The target was a winged helix DNA-binding domain-containing protein from Micrococcales: MNDDGFDPVIHPLARLRICALLDPVHHEAFATVRGLLGFTDSTLSKHIRVLIDAGYLEPTNAGRSGRRPVTLAMTRAGRESFHRHIEALNQLAGTPKETNP

The starting design was a 73-residue minibinder: SEDEYELTALQFQAILLDIIRRLARFIAELEEGDDDDDEEDERNASEIRRLKRILKKLQRMLERIERRKRRRR

Predicted starting complex, target first:
Amino acid sequence: MNDDGFDPVIHPLARLRICALLDPVHHEAFATVRGLLGFTDSTLSKHIRVLIDAGYLEPTNAGRSGRRPVTLAMTRAGRESFHRHIEALNQLAGTPKETNP
Amino acid sequence: SEDEYELTALQFQAILLDIIRRLARFIAELEEGDDDDDEEDERNASEIRRLKRILKKLQRMLERIERRKRRRR
Repeated sequence: MNDDGFDPVIHPLARLRICALLDPVHHEAFATVRGLLGFTDSTLSKHIRVLIDAGYLEPTNAGRSGRRPVTLAMTRAGRESFHRHIEALNQLAGTPKETNP
Repeated sequence: SEDEYELTALQFQAILLDIIRRLARFIAELEEGDDDDDEEDERNASEIRRLKRILKKLQRMLERIERRKRRRR
């Protein structure tokens, strides 16, 4: 539940890192995300599961060779929530400053 | 918890920098290629272009955050 733009699903650093990497892409291979971010397979799978359950990621492995998500993509809802969360973080980091009116 | 939010906000820039560094290293390894992999240069070139596009988008996100902070003089 996002009240003030912050999303508790995205707030943990591990999931924030995942969203930051996935934001500029249409989709990305699970192995690539794991390797770039330095997760173990089990750790990444756990965080991906949480993001999928929240409706923020979708796997694009539509029943192929029985593999878990081959590629990962943020849904529109996930991208919107991530951007809202980042905007809220940026406002917090930039405020309060003496240069604000 | 307010300290956690403030720390995470400061760490987001560091998170972007870390991802950018890791991606840049990965791209550099692809660009070096092995002796046997030079013949697959066309395939690697396409992947390198894709990864560089991602890198630029991450860099733009970071620049936007940094420009906002600098404008507040």

The site was largely helical. It included a hydrophobic patch formed by target L16, F82, I86 and L89, a second surface around P24, V25, L36 and L37, and the charged residues R17 and E28. The binder faced it with two helices.

All structures and binding effects described here were computed, not measured. Each mutant was compared with the parent sequence, meaning the best design up to that point, and its swaps were kept only if it became the new parent.

## Mutant 1

The I19V, K57A and R72K variant showed greatly reduced predicted binding. In the parent, binder I19 rested on target L37, K57 hydrogen-bonded to the backbone of target P24, and R72 touched target G94. The mutant could not be placed reliably. Valine and alanine may have been too short to keep those contacts.

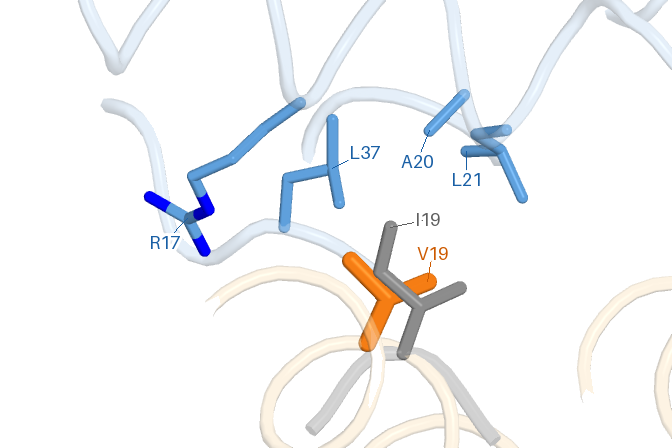
I19V near target R17, A20, L21 and L37, with the old side chain gray, the new one orange and target residues blue. In every panel, a dashed line is a polar contact in that particular model; a bond that most other predictions lack is treated as absent in the text.

## Mutant 2

Introduced together, A9G, F12I, R50K and M61Q severely compromised predicted affinity, leaving no dependable pose. Binder F12 had covered target L16, F82 and I86, A9 had met target L89, and R50 had formed a salt bridge with target E28. Isoleucine offers less surface than an aromatic ring, and glycine tends to loosen helices, so either could have contributed.

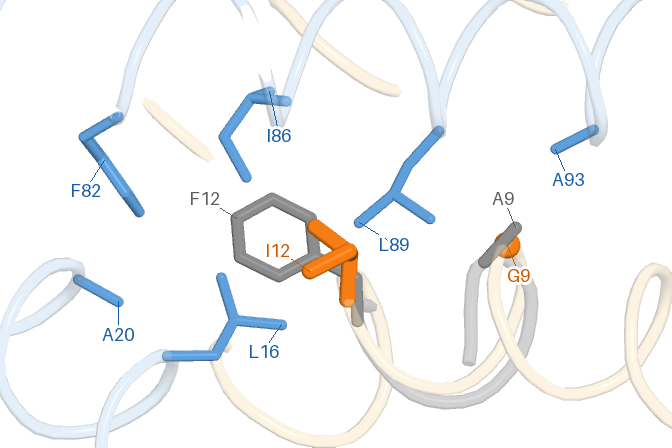
F12I and A9G beside target L16, F82, I86 and L89.

## Mutant 3

Given E2D, T8L, A9V and I65L, predicted binding rose, and this mutant became the parent sequence. Binder position 8 exchanged target L89 for F6 while keeping H11, and position 9 moved from target L89 to L92. Binder L65 settled against target L89 and N90, whereas isoleucine had only grazed N90. Position 2 stayed clear of the target.

Elsewhere, binder R68 reached target A93, and Y5 lost target F6 and H11. Better hydrophobic packing around the target's last helix plausibly explained the gain.

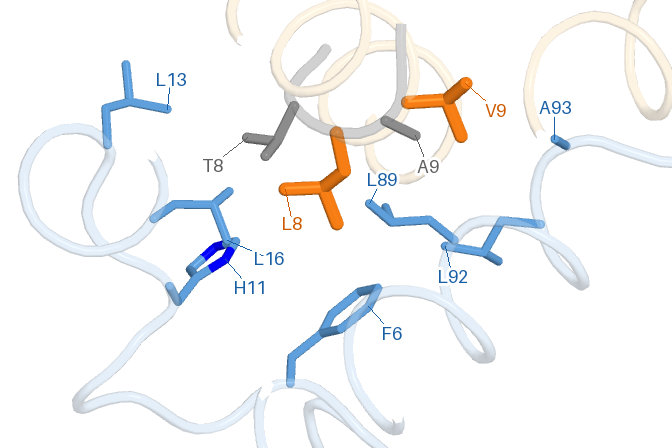
T8L and A9V among target F6, H11, L89 and L92.

## Mutant 4

Relative to the parent sequence, Y5D and L55V made a better predicted binder, and both were carried forward. Binder position 5 touched target L92 before and after, while position 55 had no consistent contact. The contacts did not explain the gain, although aspartate near a helix's N-terminus can stabilize it.

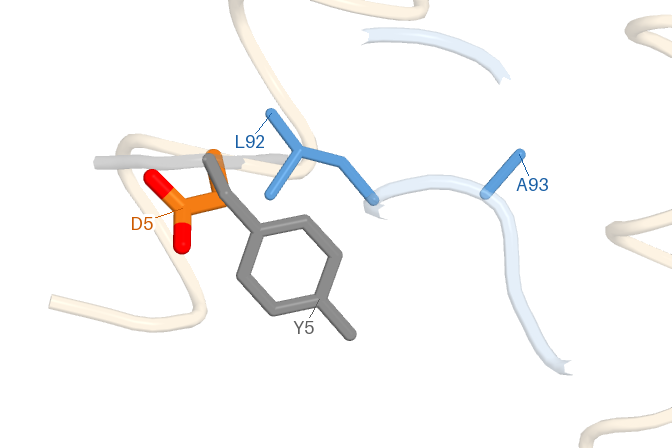
Y5D next to target L92 and A93.

## Mutant 5

The D18R and K57M variant showed much weaker predicted binding, with no trustworthy pose. Binder D18 had formed a salt bridge with target R17, and K57 had lain against target P24. Arginine at 18 would replace an attraction with a repulsion, a likely cause, though K57M could have shared the blame.

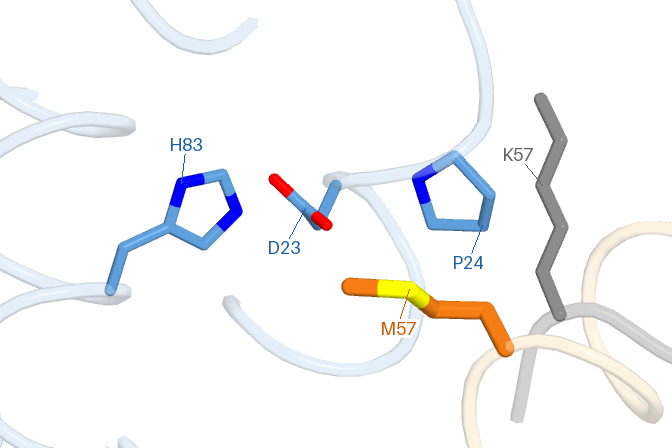
K57M near target D23, P24 and H83.

## Mutant 6

With L8W and R50N, predicted affinity was badly compromised, and the binder's placement became uncertain. Binder L8 had packed against target F6, where tryptophan may have been too bulky. Asparagine at 50, short and neutral, could not reproduce the salt bridge to target E28.

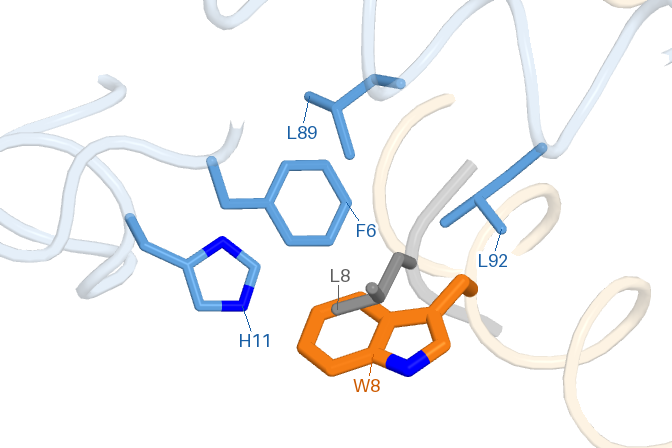
L8W beside target F6, H11, L89 and L92.

## Mutant 7

Given Q11H and L23F, predicted binding dropped steeply, and no reliable complex emerged. Binder Q11 had only brushed target L13, while L23 had leaned on target L36. A rigid ring at either position might have crowded the interface.

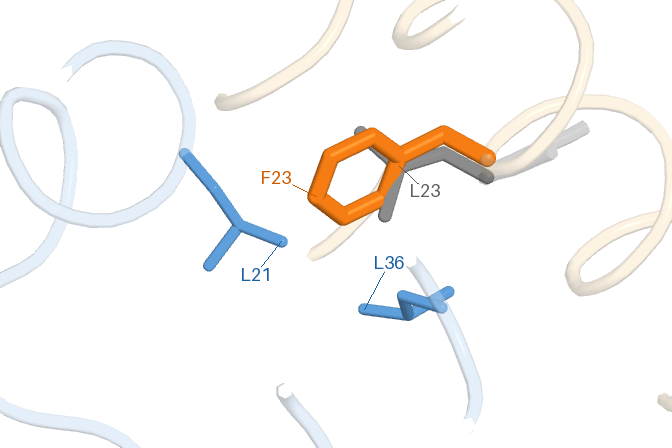
L23F near target L21 and L36.

## Mutant 8

L16F, R64E and K69V made the design a far poorer predicted binder, without a convincing pose. The original side chains had only skimmed target A20, N90 and A93, respectively, so lost contacts explained little. Added bulk at binder position 16 or the charge reversal at 64 may have mattered.

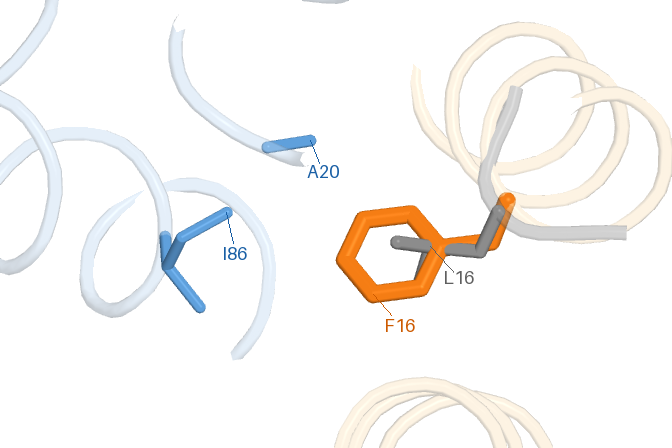
Binder swap L16F facing target A20 and I86.

## Mutant 9

The R68L and R73Q variant showed improved predicted binding and became the parent sequence. Binder R68 had touched target A93, and leucine added N90, while position 73 remained free. Binder K69 also gained target A93, and R72 gained target G94 and T95, although L58 lost target P24 and M61 lost target F82. Leucine may have seated the end of the binder's second helix more snugly.

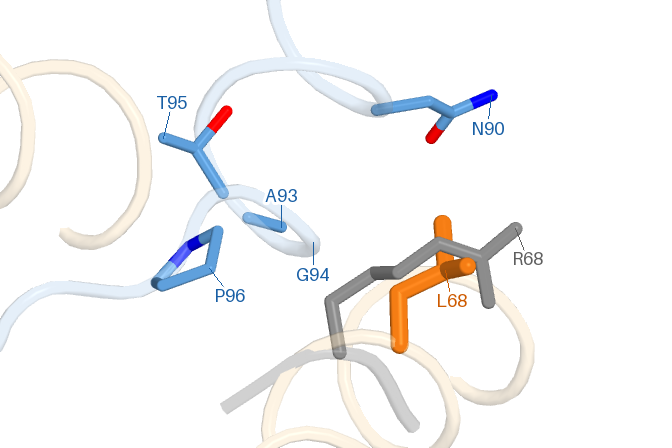
R68L against target N90, A93, G94 and T95.

## Mutant 10

Introduced into the binder, L16F, R22K and A24S sharply lowered predicted affinity and left the pose unresolved. Binder R22 had hydrogen-bonded to the backbone of target L36, despite lying near the like-charged target R17. Lysine's shorter reach may not have supported that bond. Binder A24 had no regular contact, and L16F, beside target A20, was again a suspect.

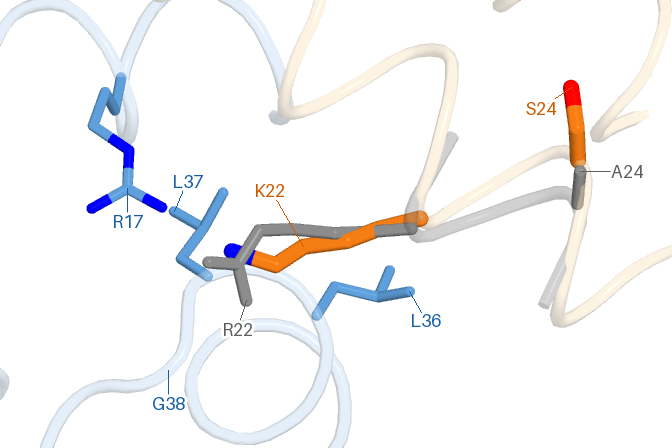
R22K and A24S, shown with target R17, L36, L37 and G38.

## Mutant 11

With L8M and F12L, predicted binding fell heavily, and no pose was credible. Binder L8 had met target F6, and F12 had spanned target L16, F82, I86 and L89. Both swaps preserved hydrophobicity, which suggested that shape also mattered. Like isoleucine before it, leucine may have underfilled the space at 12.

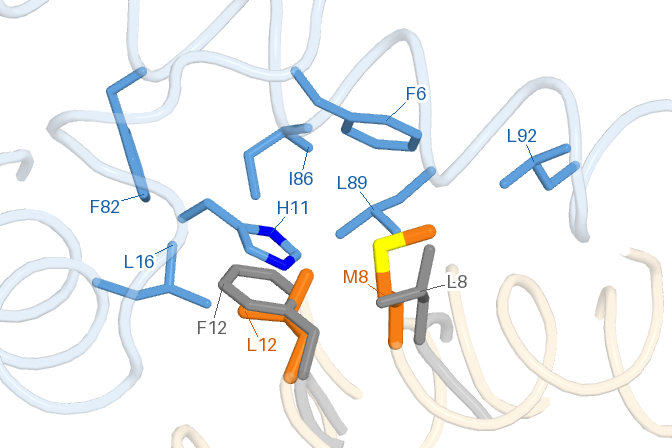
F12L and L8M among target F6, L16, F82, I86 and L89.

## Mutant 12

Relative to the parent sequence, L8T and R64Q made a much poorer predicted binder. Binder T8 kept target F6 and added L92, position 64 still just grazed target N90, and I19 picked up target A20. These contacts did not account for the loss. Threonine is more polar than leucine and less suited to a helix, which may have counted.

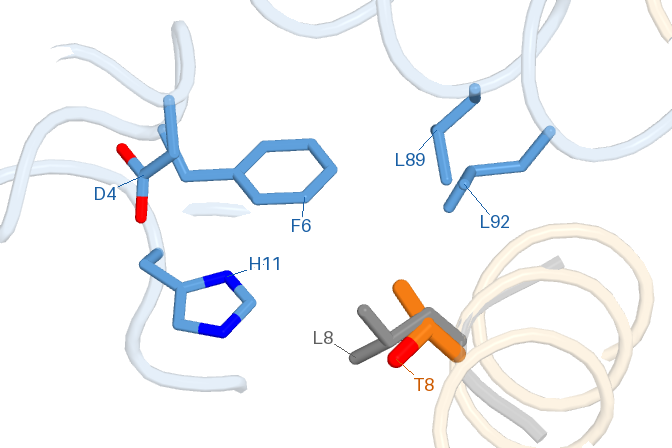
L8T near target F6, H11, L89 and L92.

## Mutant 13

The L8V and R72E variant showed greatly reduced predicted binding. Binder V8 kept target F6 and added L89. Binder R72 had lain along target G94 through K97 and hydrogen-bonded to the T95 backbone, but glutamate held none of these contacts. That seemed the likelier cause, since glutamate cannot donate such a bond. Elsewhere, target L36 traded binder F26 for R22, and binder L58 regained target P24.

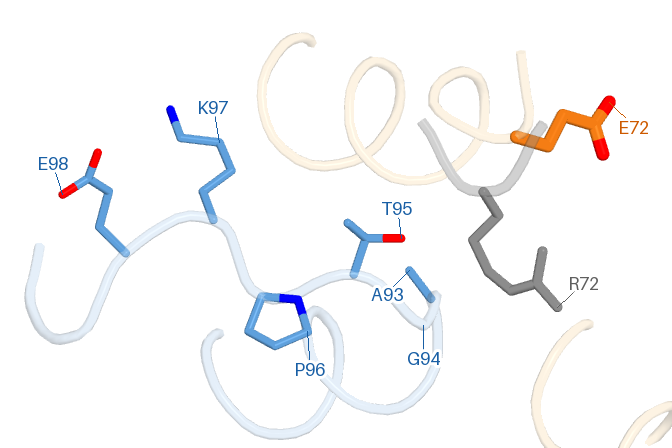
R72E alongside target G94, T95, P96 and K97.

## Mutant 14

Introduced together, I54V and L65F compromised predicted affinity. Binder V54 retained target P24 and V25, and F65 added target I86 to L89 and N90. Binder I19 and R22 also gained packing, but R72 lost its packing on target G94, T95 and P96. The larger ring may have nudged the helix end away, at a cost the new contacts did not repay.

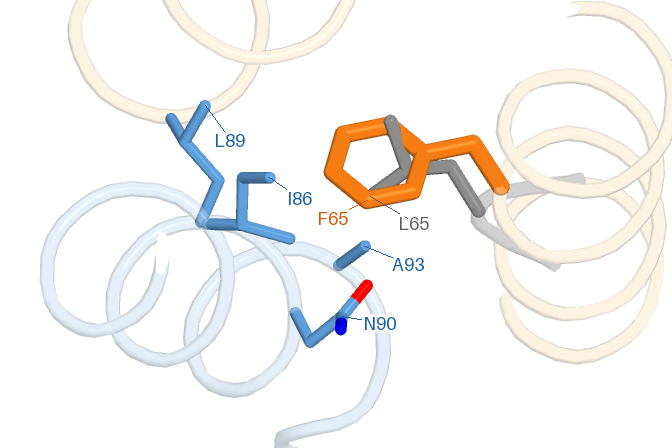
L65F against target I86, L89, N90 and A93.

## Mutant 15

Given F12R and I15M, predicted binding dropped sharply. Binder R12 hydrogen-bonded to the side chain and backbone of target H11 and touched L13, L16 and L89, but abandoned F82 and I86. Binder M15 kept target L16 and R17 and added L13, while M61 reached target F82. The new hydrogen bonds probably could not offset replacing a ring with a charge on a hydrophobic patch.

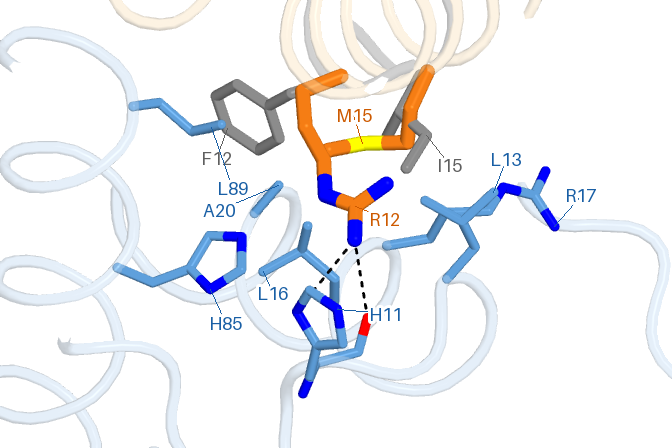
F12R and I15M near target H11, L13, L16, R17 and L89.

## Mutant 16

R22K and M61D made the design a far weaker predicted binder that could not be positioned with confidence. Binder R22's hydrogen bond to the target L36 backbone was again at stake. Binder M61 had rested on target I86, where a charged aspartate would probably be costly to bury.

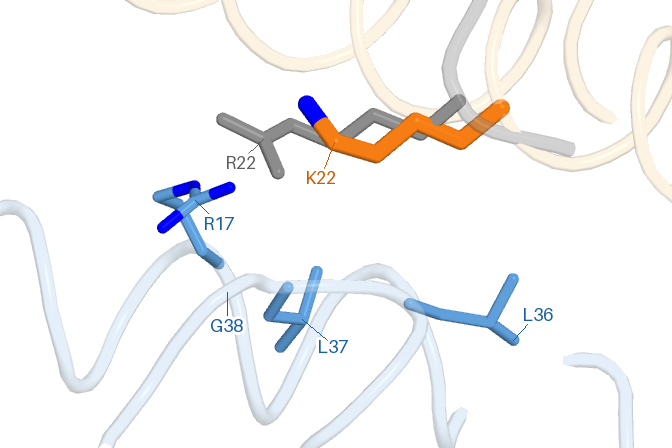
R22K beside target R17, L36, L37 and G38.

## Mutant 17

The E4D, L23S and K69V variant showed improved predicted binding and became the parent sequence. Binder position 4 stayed off the target, V69 kept target A93, and S23 largely withdrew from target L36. Meanwhile, binder I19 gained target L21, R22 packed against target L36, and F26 reached target T32. A smaller residue at 23 may have let its neighbors settle closer, consistent with the setback when phenylalanine was there. K69V had also appeared in mutant 8, so it was evidently tolerable in the right company.

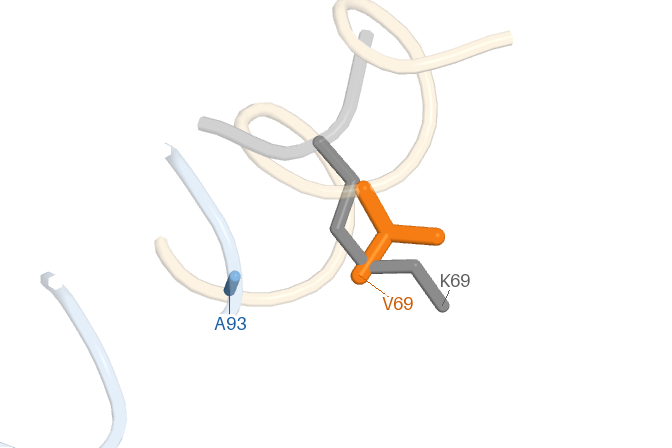
K69V next to target A93.

## Mutant 18

With R50F and R72F, predicted affinity was severely compromised, and the model gave no firm pose. Binder R50 had packed against target V25 and H27 and paired with E28. Binder R72 had hydrogen-bonded to the backbone of target L92 and T95. Phenylalanine could supply neither the charge nor the hydrogen bonds, which probably explained the loss.

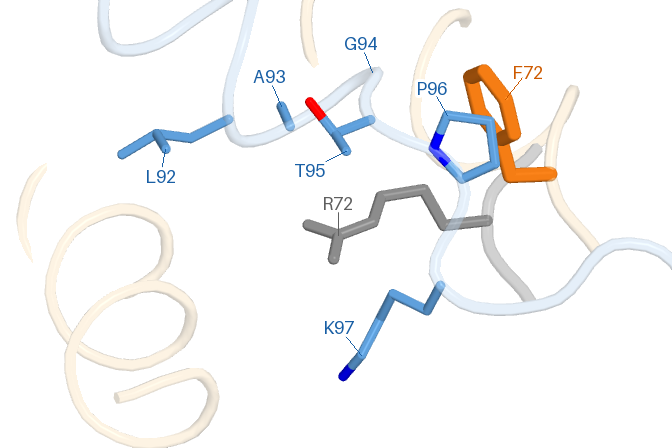
R72F near target L92 through K97, with the mutant laid onto the parent's pose.

## Mutant 19

Given I15D and R22F, predicted binding fell steeply. Binder I15 had packed against target L16 and R17, and R22 had gripped target L36. The mutant adopted a different pose, in which neither new residue held a lasting contact. Charging a hydrophobic position while removing a hydrogen-bond donor may have dislodged the first helix.

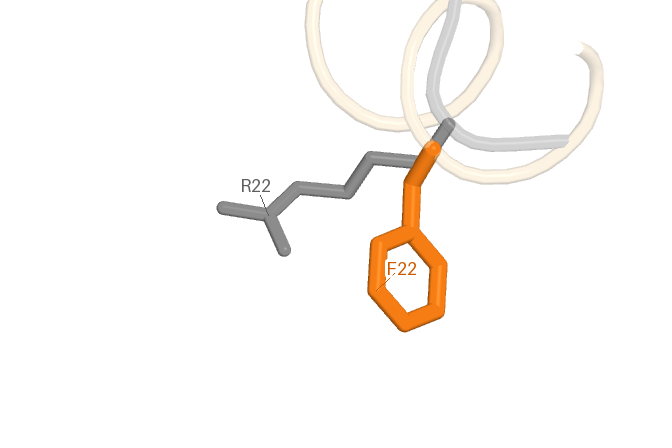
R22F, with the parent laid onto the mutant's pose and no target residue near enough to draw.

## The final design and what the target favored

Mutant 17 was the best design overall, with a confidently modeled interface and far better predicted binding than the start. It carried E2D, E4D, Y5D, T8L, A9V, L23S, L55V, I65L, R68L, K69V and R73Q.

Its sequence was: SDDDDELLVLQFQAILLDIIRRSARFIAELEEGDDDDDEEDERNASEIRRLKRIVKKLQRMLERLERLVRRRQ

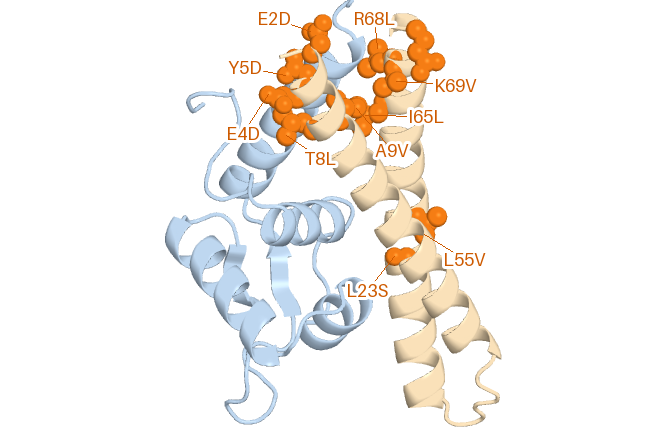
The final complex, with the target pale blue, the binder pale orange and the changed side chains as orange spheres.

Because swaps always came in groups, single-position preferences remained inferences. The predictions favored a hydrophobic center, with binder F12 covering target L16, F82, I86 and L89, flanked by leucine at 8 and isoleucines at 15 and 19. On the binder's second helix, they favored medium-sized nonpolar side chains: I54 against target P24 and V25, M61 against I86, and L65, L68 and V69 along N90 and A93.

Around this center, the predictions favored specific polar partners. Binder D18 paired with target R17, and R50 with target E28, while arginines at 22 and 72 bonded to the target backbone. Every mutant that replaced one of these fared far worse, even when lysine stood in for arginine, as did both that replaced binder K57 beside target P24.

The predictions argued against charges at binder positions 12, 15 and 61, aliphatic replacements for F12, and aromatic bulk at 8, 16, 23 and 65. Gains came from modest reshaping around the edges while the central ring and polar anchors stayed in place.